Engineer: The target is the PRD domain-containing protein from Loigolactobacillus rennini.

Target sequence: MTNDDIMASPDIKKMIADAKYPSRTKQVFNFTLIEMKKKQLRPTHTQLLVLANHLSEMVTRSNEHQQLTAVDPKLFDQVSRSAMEIAEKVTNKIGDLAESEKYVLSIHFEAAKQKA

Starting nanobody, numbered sequentially along the chain: QVQLQESGGGLVQAGGSLRLSCAASGRTFSLNVMGWFRQAPGKEREFVAAIFFYGIPTKYVDSVKGRFTISRDNSKNTVYLEMNSLKPEDTAVYYCGAAPQAGGEVDDPSGYRYWGQGTQVTVSS

Predicted complex (target, then binder):
Amino acid sequence: MTNDDIMASPDIKKMIADAKYPSRTKQVFNFTLIEMKKKQLRPTHTQLLVLANHLSEMVTRSNEHQQLTAVDPKLFDQVSRSAMEIAEKVTNKIGDLAESEKYVLSIHFEAAKQKA
Amino acid sequence: QVQLQESGGGLVQAGGSLRLSCAASGRTFSLNVMGWFRQAPGKEREFVAAIFFYGIPTKYVDSVKGRFTISRDNSKNTVYLEMNSLKPEDTAVYYCGAAPQAGGEVDDPSGYRYWGQGTQVTVSS
């Protein structure tokens, strides 16, 4: 399944269209798909839909200068380096986000890596 | 816009086992954290266990580590609590909670937006 196929999916398109900031969410989602492909991640359709929703919420927090409350980083010690690297790149691409965002986002990539 | 329904409680002898279920309905794909809390008569609701959307990470209160296992089946929108080696002090009403955002401490009930009605667990000696 290509990134173009994913972007064409009716439920992915609807999720992005329903986002508070659809244009920026689409850009971030596409960037995220590229980074996932570089690491050979193969997310399921359900994982992609959940990810798109989460990215739309991150974009909203960035645009509206809201900060996700801090999390305990030790909860995420078992997340792989590759999953955290993608999360850092995506969080930095969005910008103006609390450090907690990379930890929460990283579980999406860890799940796509494991038993996908 | 989310409803939670617990099931699986009951009466069990000390040393026994129970499996609690929490079925979620509504806008479930946006729920980042789900947790189990319990409340004994005359006490405040206390944290038991929490799980993030994809089944990792998890957190447990120390008193249940090694005895309880939280798990999550997103295809069924259901969170489970497998309780083994039950003790009389585990007797409580068990509540399922859900948080759309994962920020903050997962063991703090104030971070959970949705709650179930509770299911009674009674452990006799």
């Amino acid at each position: 399944m290509t990134n173009d196929d994913i972007m064409a999916s009716p439920d992915i398109k609807k999720m992005i269209a329903d986002a508070k900031y659809p244009s920026r969410t689409k850009q971030v989602f596409n960037f995220t798909l590229i980074e996932m492909k570089k690491k050979q991640l193969r997310p399921t359709h359900t994982q992609l839909l959940v990810l798109a929703n989460h990215l739309s919420e991150m974009v909203t927090r960035s645009n509206e200068h809201q900060q996700l409350t801090a999390v305990d980083p030790k909860l995420f010690d078992q997340v792989s380096r590759s999953a955290m690297e993608i999360a850092e790149k995506v969080t930095n691409k969005i910008g103006d986000l609390a450090e907690s965002e990379k930890y929460v986002l990283s579980i999406h990539f860890e799940a796509a890596k494991q038993k996908a | 816009q989310v409803q939670l329904q617990e099931s699986g409680g009951g009466l069990v002898q000390a040393g026994g086992s129970l499996r609690l279920s929490c079925a979620a309905s509504g806008r479930t794909f946006s729920l980042n954290v789900m947790g189990w809390f319990r409340q004994a008569p005359g006490k405040e609701r206390e944290f038991v266990a929490a799980i993030f959307f994809y089944g990792i990470p998890t957190k447990y209160v120390d008193s249940v580590k090694g005895r309880f296992t939280i798990s999550r089946d997103n295809s069924k929108n259901t969170v489970y609590l497998e309780m083994n080696s039950l003790k009389p002090e585990d007797t409580a009403v068990y509540y399922c909670g859900a948080a759309p955002q994962a920020g903050g401490e997962v063991d703090d009930p104030s971070g959970y937006r949705y709650w179930g009605q509770g299911t009674q667990v009674t452990v006799s000696s």

Analyst: All structures and binding effects here are computed, not measured, and may be mistaken.

Engineer: Is complex formation favoured or disfavoured by the nanobody mutations S30Y+Y54T?

Analyst: Disfavoured, in the prediction, so the starting sequence remains the working design. Tyr54 in CDR2 lies against target Gln47, Ile107, His108 and Ala111 and hydrogen-bonds to His108, while Ser30 in CDR1 only grazes target Asn53. The variant cannot be placed reliably. Losing the Tyr54 ring is a plausible cause, but either mutation could be responsible.

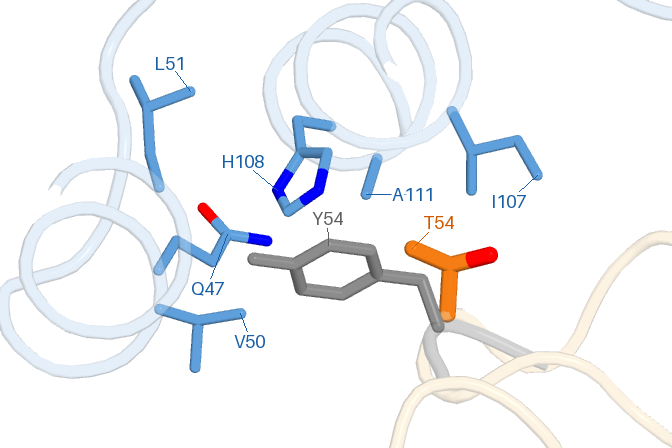
Y54T is shown near target Gln47, Ile107, His108 and Ala111, with the old side chain gray, the new one orange and target residues blue. The close-ups each come from a single predicted structure, whose polar contacts are dashed; the discussion ignores those that don't recur across predictions.

Engineer: Is the F29Y variant worse at binding than the working design?

Analyst: No, it is predicted to be better, and F29Y is kept. Either ring at this CDR1 position rests on target Met15 and Asn53. Tyrosine's hydroxyl may suit a partly polar patch, but the contacts don't explain the gain, which comes despite Tyr54 losing its hydrogen bond to target His108.

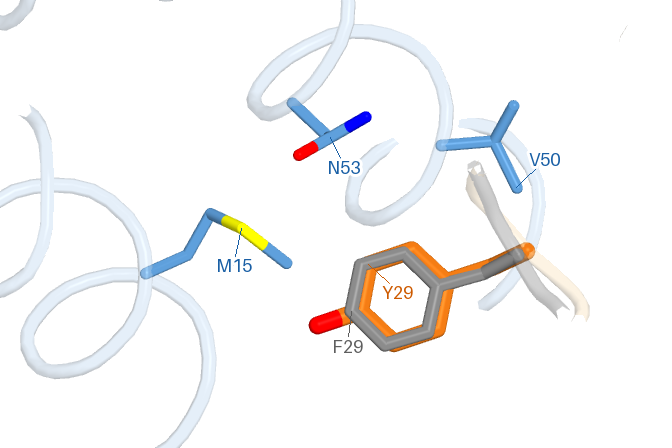
F29Y is shown with target Met15, Val50 and Asn53.

Engineer: How should Y54A rank against the working design?

Analyst: Below it in predicted binding. Alanine still meets target Ala111 but gives up the packing on Gln47, Ile107 and His108. The binder's Phe53 picks up target His108, apparently too little to replace a ring that spans the patch.

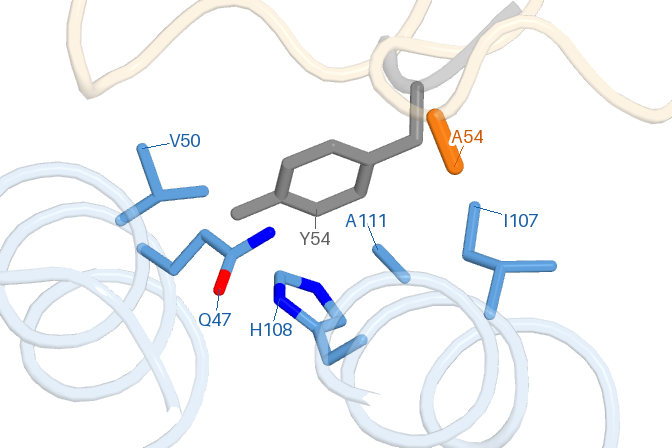
Y54A is shown with target Gln47, Ile107, His108 and Ala111.

Engineer: Does T58I+G104A favour or disfavour the complex?

Analyst: It is predicted to disfavour it strongly. Thr58 in CDR2 only brushes target Leu75, whereas Gly104 in CDR3 hydrogen-bonds to target Ala70, backbone to backbone. An added methyl might obstruct that close approach, but the variant's placement is uncertain and neither mutation is tested alone.

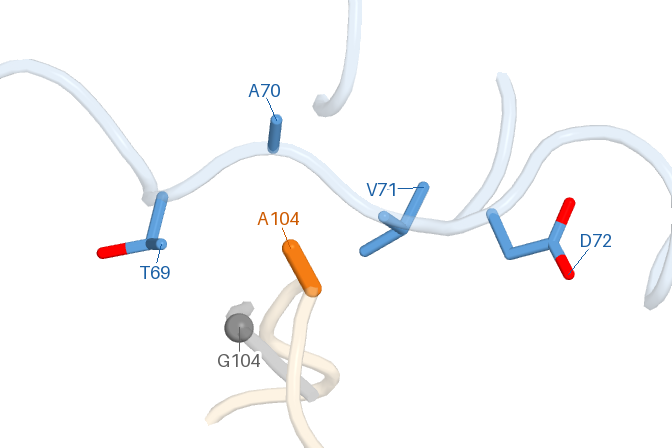
G104A is laid onto the earlier design's pose beside target Thr69, Ala70, Val71 and Asp72.

Engineer: Is F53S a worse binder than the working design?

Analyst: Yes, it is modelled as worse. Phe53 in CDR2 covers target Val50, while the small, polar serine only skims target Ile107, so lost hydrophobic contact is the likely cost. Binder Arg27 also loses a hydrogen bond to target Asn53, although Tyr54 regains its bond to target His108.

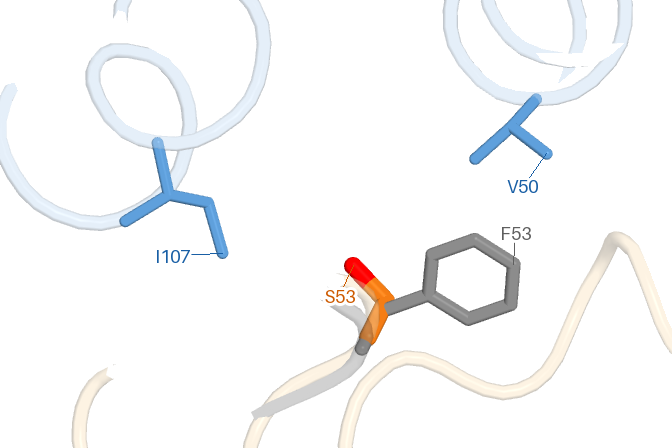
F53S is shown with target Val50 and Ile107.

Engineer: Where does I56Y rank?

Analyst: Above the working design in predicted binding, so it is carried forward. Isoleucine at this CDR2 position hardly reaches target Ile107 and Glu110. Tyrosine settles against both and hydrogen-bonds to the Ile107 backbone. Its longer reach and polar tip seem to suit this helix.

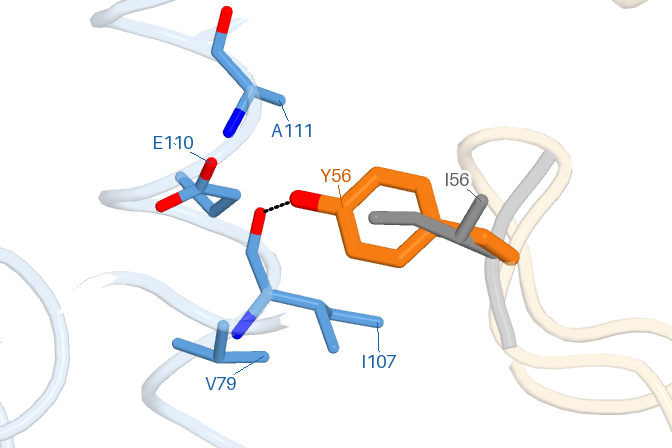
I56Y is shown with target Ile107, Glu110 and Ala111.

Engineer: With Tyr56 in place, is binding favoured or disfavoured by Y54A?

Analyst: Disfavoured again, by the prediction. Tyrosine's broad contact with target Gln47, Ile107, His108 and Ala111 shrinks to a light touch on Ile107 and Ala111, and binder Arg27 loses its bond to target Asn53. Tyr56 does not appear to substitute for Tyr54.

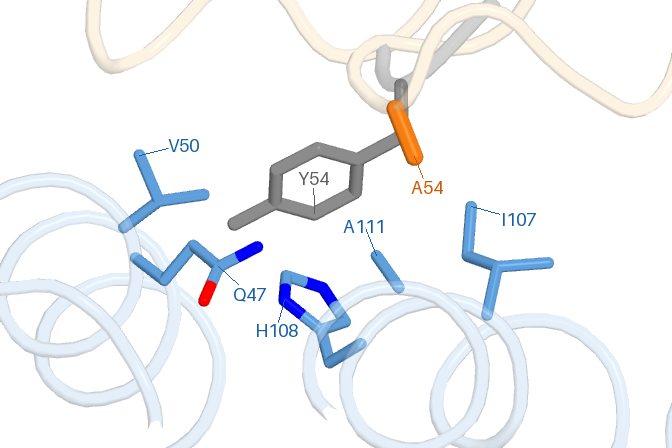
Y54A is shown with target Gln47, Val50, Ile107, His108 and Ala111.

Engineer: Does N32H bind worse than the working design?

Analyst: No, it is expected to bind better, and it is adopted. Asn32 in CDR1 sits at the fringe of target His54 and Glu57. Histidine leans on His54 and hydrogen-bonds to Glu57, probably helping because it offers both a flat ring and a donor. Tyr54's bond to target His108 also returns.

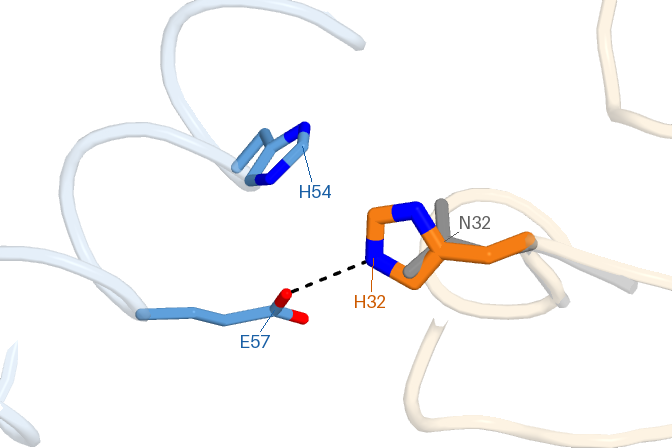
N32H is shown with target His54 and Glu57.

Engineer: How does Y56P rank against the working design?

Analyst: Far below it in computed binding. Proline still contacts target Ile107 and Glu110, but lacks tyrosine's hydrogen bonds to the backbone of Ile107 and Ala111. It may also distort CDR2: Phe53 leaves target Val50, and Tyr54 trades target Gln47 and Ile107 for Val50. New contacts from binder Pro57 to target Ile107 and binder Ala102 to target Leu68 don't compensate.

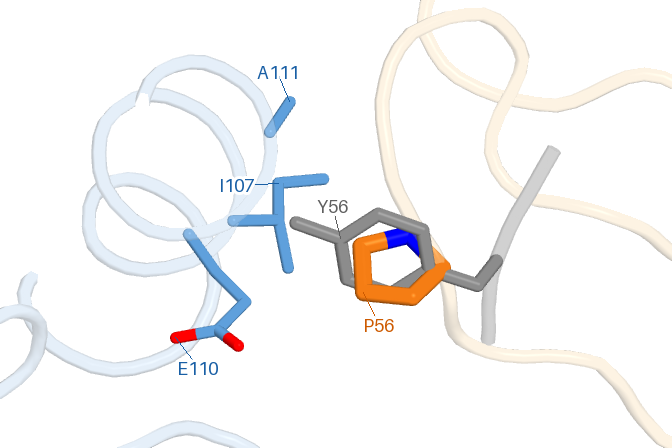
Y56P is shown with target Ile107, Glu110 and Ala111.

Engineer: Is complex formation favoured or disfavoured by Y56L?

Analyst: The prediction is that it is disfavoured. Leucine has no hydroxyl to bond with the target backbone and only grazes target Ile107, while Tyr54 loses its bond to target His108. As with the original isoleucine, hydrophobicity alone seems insufficient here.

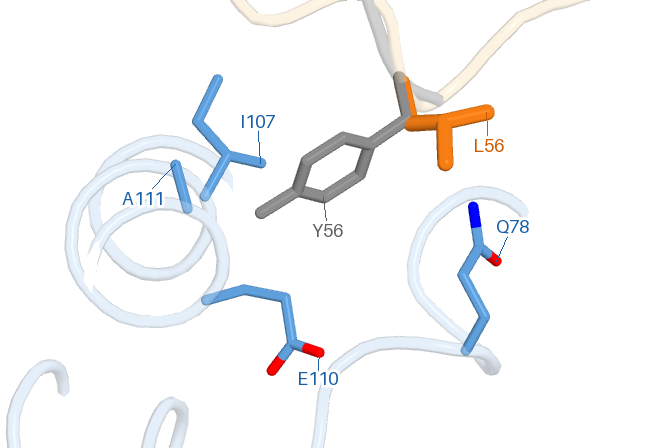
Y56L is shown with target Gln78, Ile107, Glu110 and Ala111.

Engineer: Is S30D worse at binding than the working design?

Analyst: Yes, it is predicted to be worse. Ser30 lightly touches target Asn53 and Glu57. Aspartate brings a negative charge close to that glutamate, which suggests repulsion. The bond from Tyr54 to target His108 disappears too.

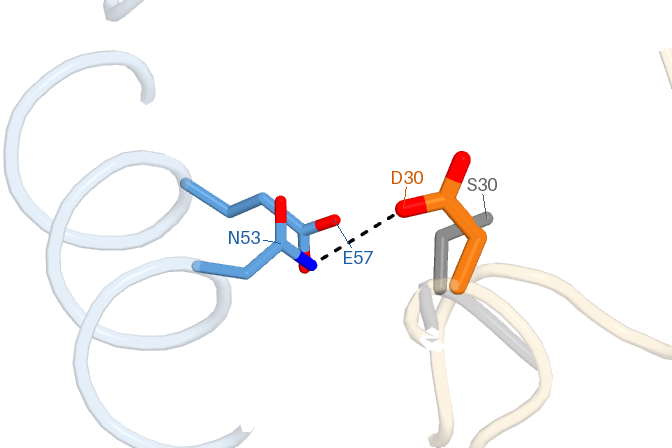
S30D is shown with target Asn53 and Glu57.

Engineer: Where should P100R be ranked?

Analyst: Level with the working design in predicted binding, so it is not kept. Pro100 in CDR3 has only marginal contact with target Glu57. Arginine could in principle pair with that acid, but it finds no lasting partner on the target.

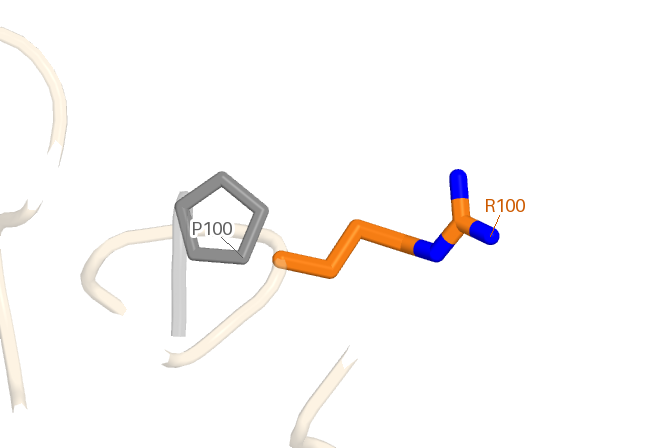
P100R is shown with no target residue close enough to draw.

Engineer: Does P100T+A102P favour or disfavour the complex?

Analyst: It favours it in the prediction, and both mutations join the working design. Thr100 remains at the edge of target Glu57. Further along CDR3, Pro102 keeps alanine's contact with target Val104 and adds target Leu68. Proline's nonpolar ring may fit well between them, though the gain can't be assigned to either mutation alone.

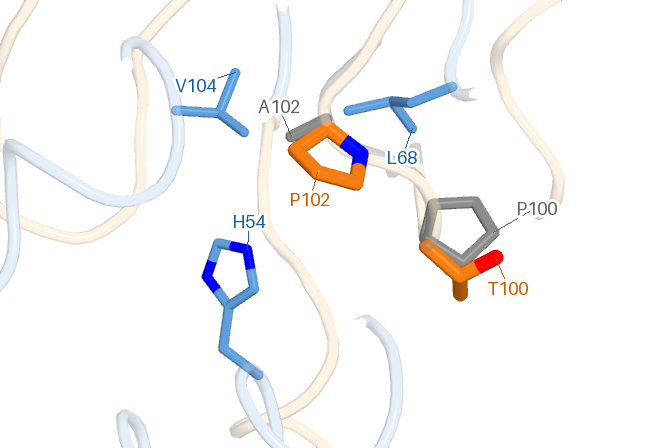
P100T+A102P is shown with target His54, Leu68 and Val104.

Engineer: Is S30N a worse binder than the working design?

Analyst: No, it is modelled as equivalent, and serine stays. Both side chains just skim target Asn53 and Glu57, and a contact gained between binder Lys59 and target Leu75 brings no clear benefit. Asparagine is aspartate's neutral counterpart, so its tolerance supports charge as the problem with S30D.

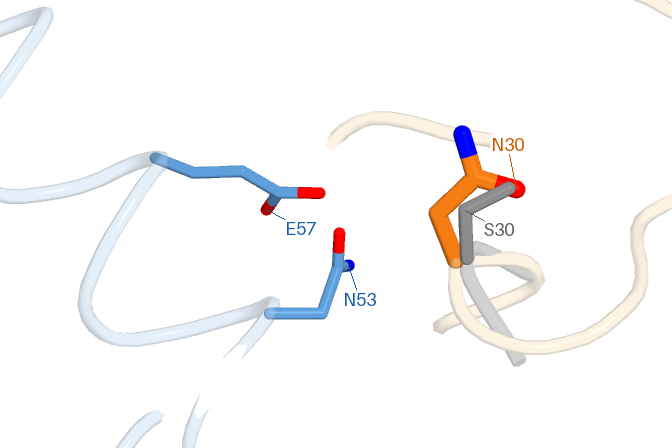
S30N is shown with target Asn53 and Glu57.

Engineer: Is complex formation favoured or disfavoured by F53M+E105Q?

Analyst: Neither; predicted binding is about the same, and the working design stands. Methionine covers target Val50 as phenylalanine does, suggesting that another sizeable hydrophobic side chain can serve. In CDR3, Gln105 hydrogen-bonds to the backbone of target Ala70, which Glu105 only brushes. The mutations could each be neutral or could offset one another.

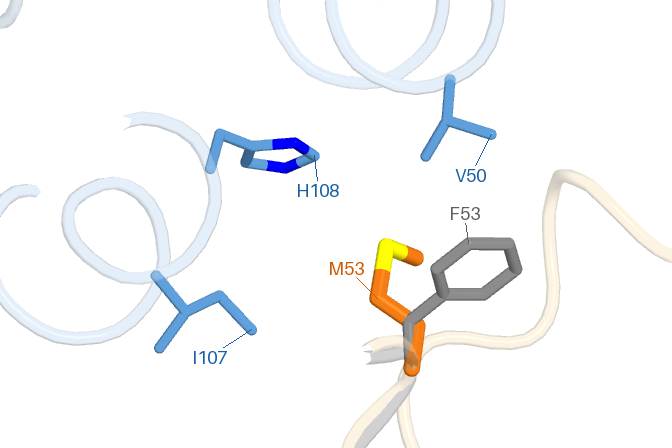
F53M is shown with target Val50, Ile107 and His108.

Engineer: How should F53Y+Y54K rank?

Analyst: Far below the working design in predicted binding. Phe53 normally meets target Val50, and Tyr54 the patch around target Ile107 and His108, but the variant has no dependable structure to compare. A flexible, charged lysine probably replaces that ring poorly, consistent with Y54A, though Tyr53 may contribute.

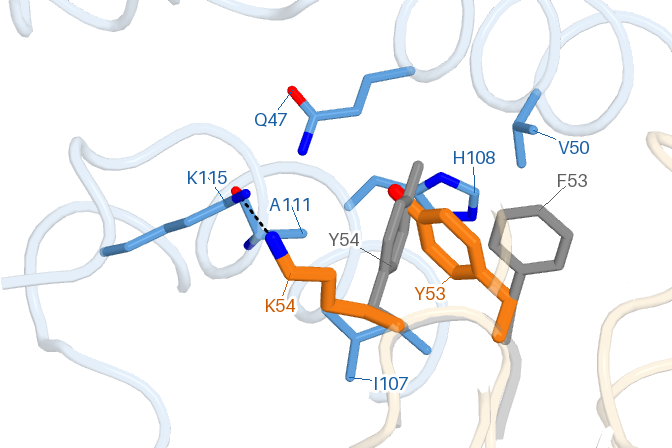
F53Y+Y54K is shown with target Gln47, Val50, Ile107, His108, Ala111 and Lys115.

Engineer: Does P57A bind worse than the working design?

Analyst: No, it is predicted to be equivalent, and proline is retained. Pro57 in CDR2 rests on target Leu75 and Phe76, while alanine keeps only Phe76. Tyr54 loses its bond to target His108, and Tyr56 its bond and packing with target Ile107. Tyr29 may compensate, gaining contact with target Leu49 and Val50 and a backbone hydrogen bond to target Asn53.

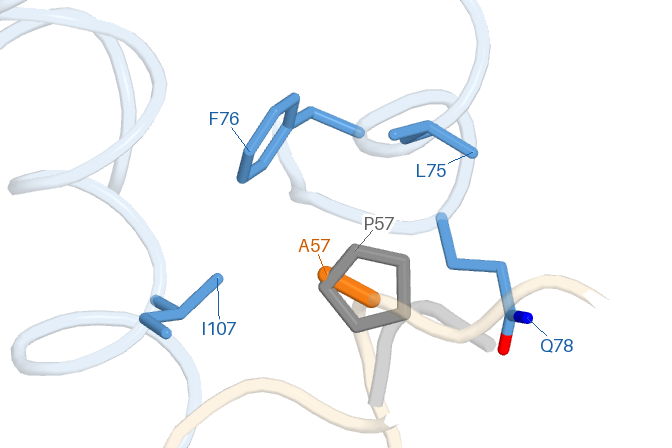
P57A is shown with target Leu75, Phe76, Gln78 and Ile107.

Engineer: Which design is best overall?

Analyst: The one carrying F29Y+N32H+I56Y+P100T+A102P. It is predicted to bind far better than the start, with a confidently modelled interface.

Final sequence: QVQLQESGGGLVQAGGSLRLSCAASGRTYSLHVMGWFRQAPGKEREFVAAIFFYGYPTKYVDSVKGRFTISRDNSKNTVYLEMNSLKPEDTAVYYCGAATQPGGEVDDPSGYRYWGQGTQVTVSS

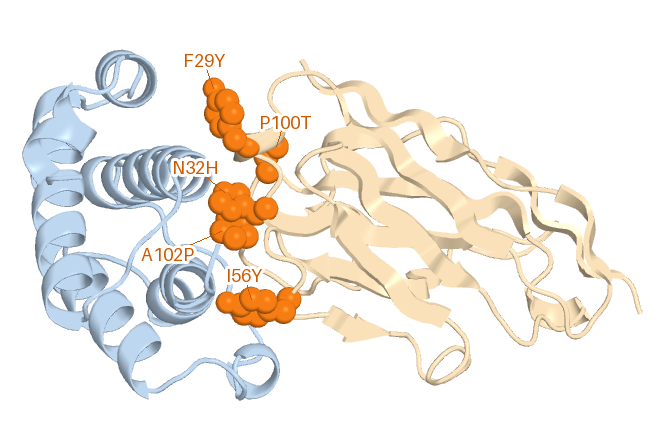
The whole final complex is shown with the target pale blue, the binder pale orange and side chains that differ from the start as orange spheres.

Engineer: What does this target want from a binder?

Analyst: The predictions favour large side chains in CDR2: a hydrophobic residue at 53 against target Val50, Tyr54 across target Gln47, Ile107, His108 and Ala111, and Tyr56 bonding to the backbone of target Ile107 and Ala111. Tyr54's packing seems to matter more than its hydrogen bond, which doesn't consistently track the outcome. Binder Phe52 also contacts target Phe76 and Ile107, but is never varied.

In CDR1 they favour Tyr29 on target Met15 and Asn53, and His32 at target His54 and Glu57. In CDR3 they favour Pro102, introduced together with Thr100, against target Leu68 and Val104, and Gly104 pairing with the backbone of target Thr69 and Ala70. Binder positions 57 and 100 tolerate some change.

They argue against small residues at binder positions 53 and 54, proline or aliphatic side chains at 56, and negative charge at 30. Lysine at 54 and alanine at 104 are also suspect, though each appears only alongside another mutation.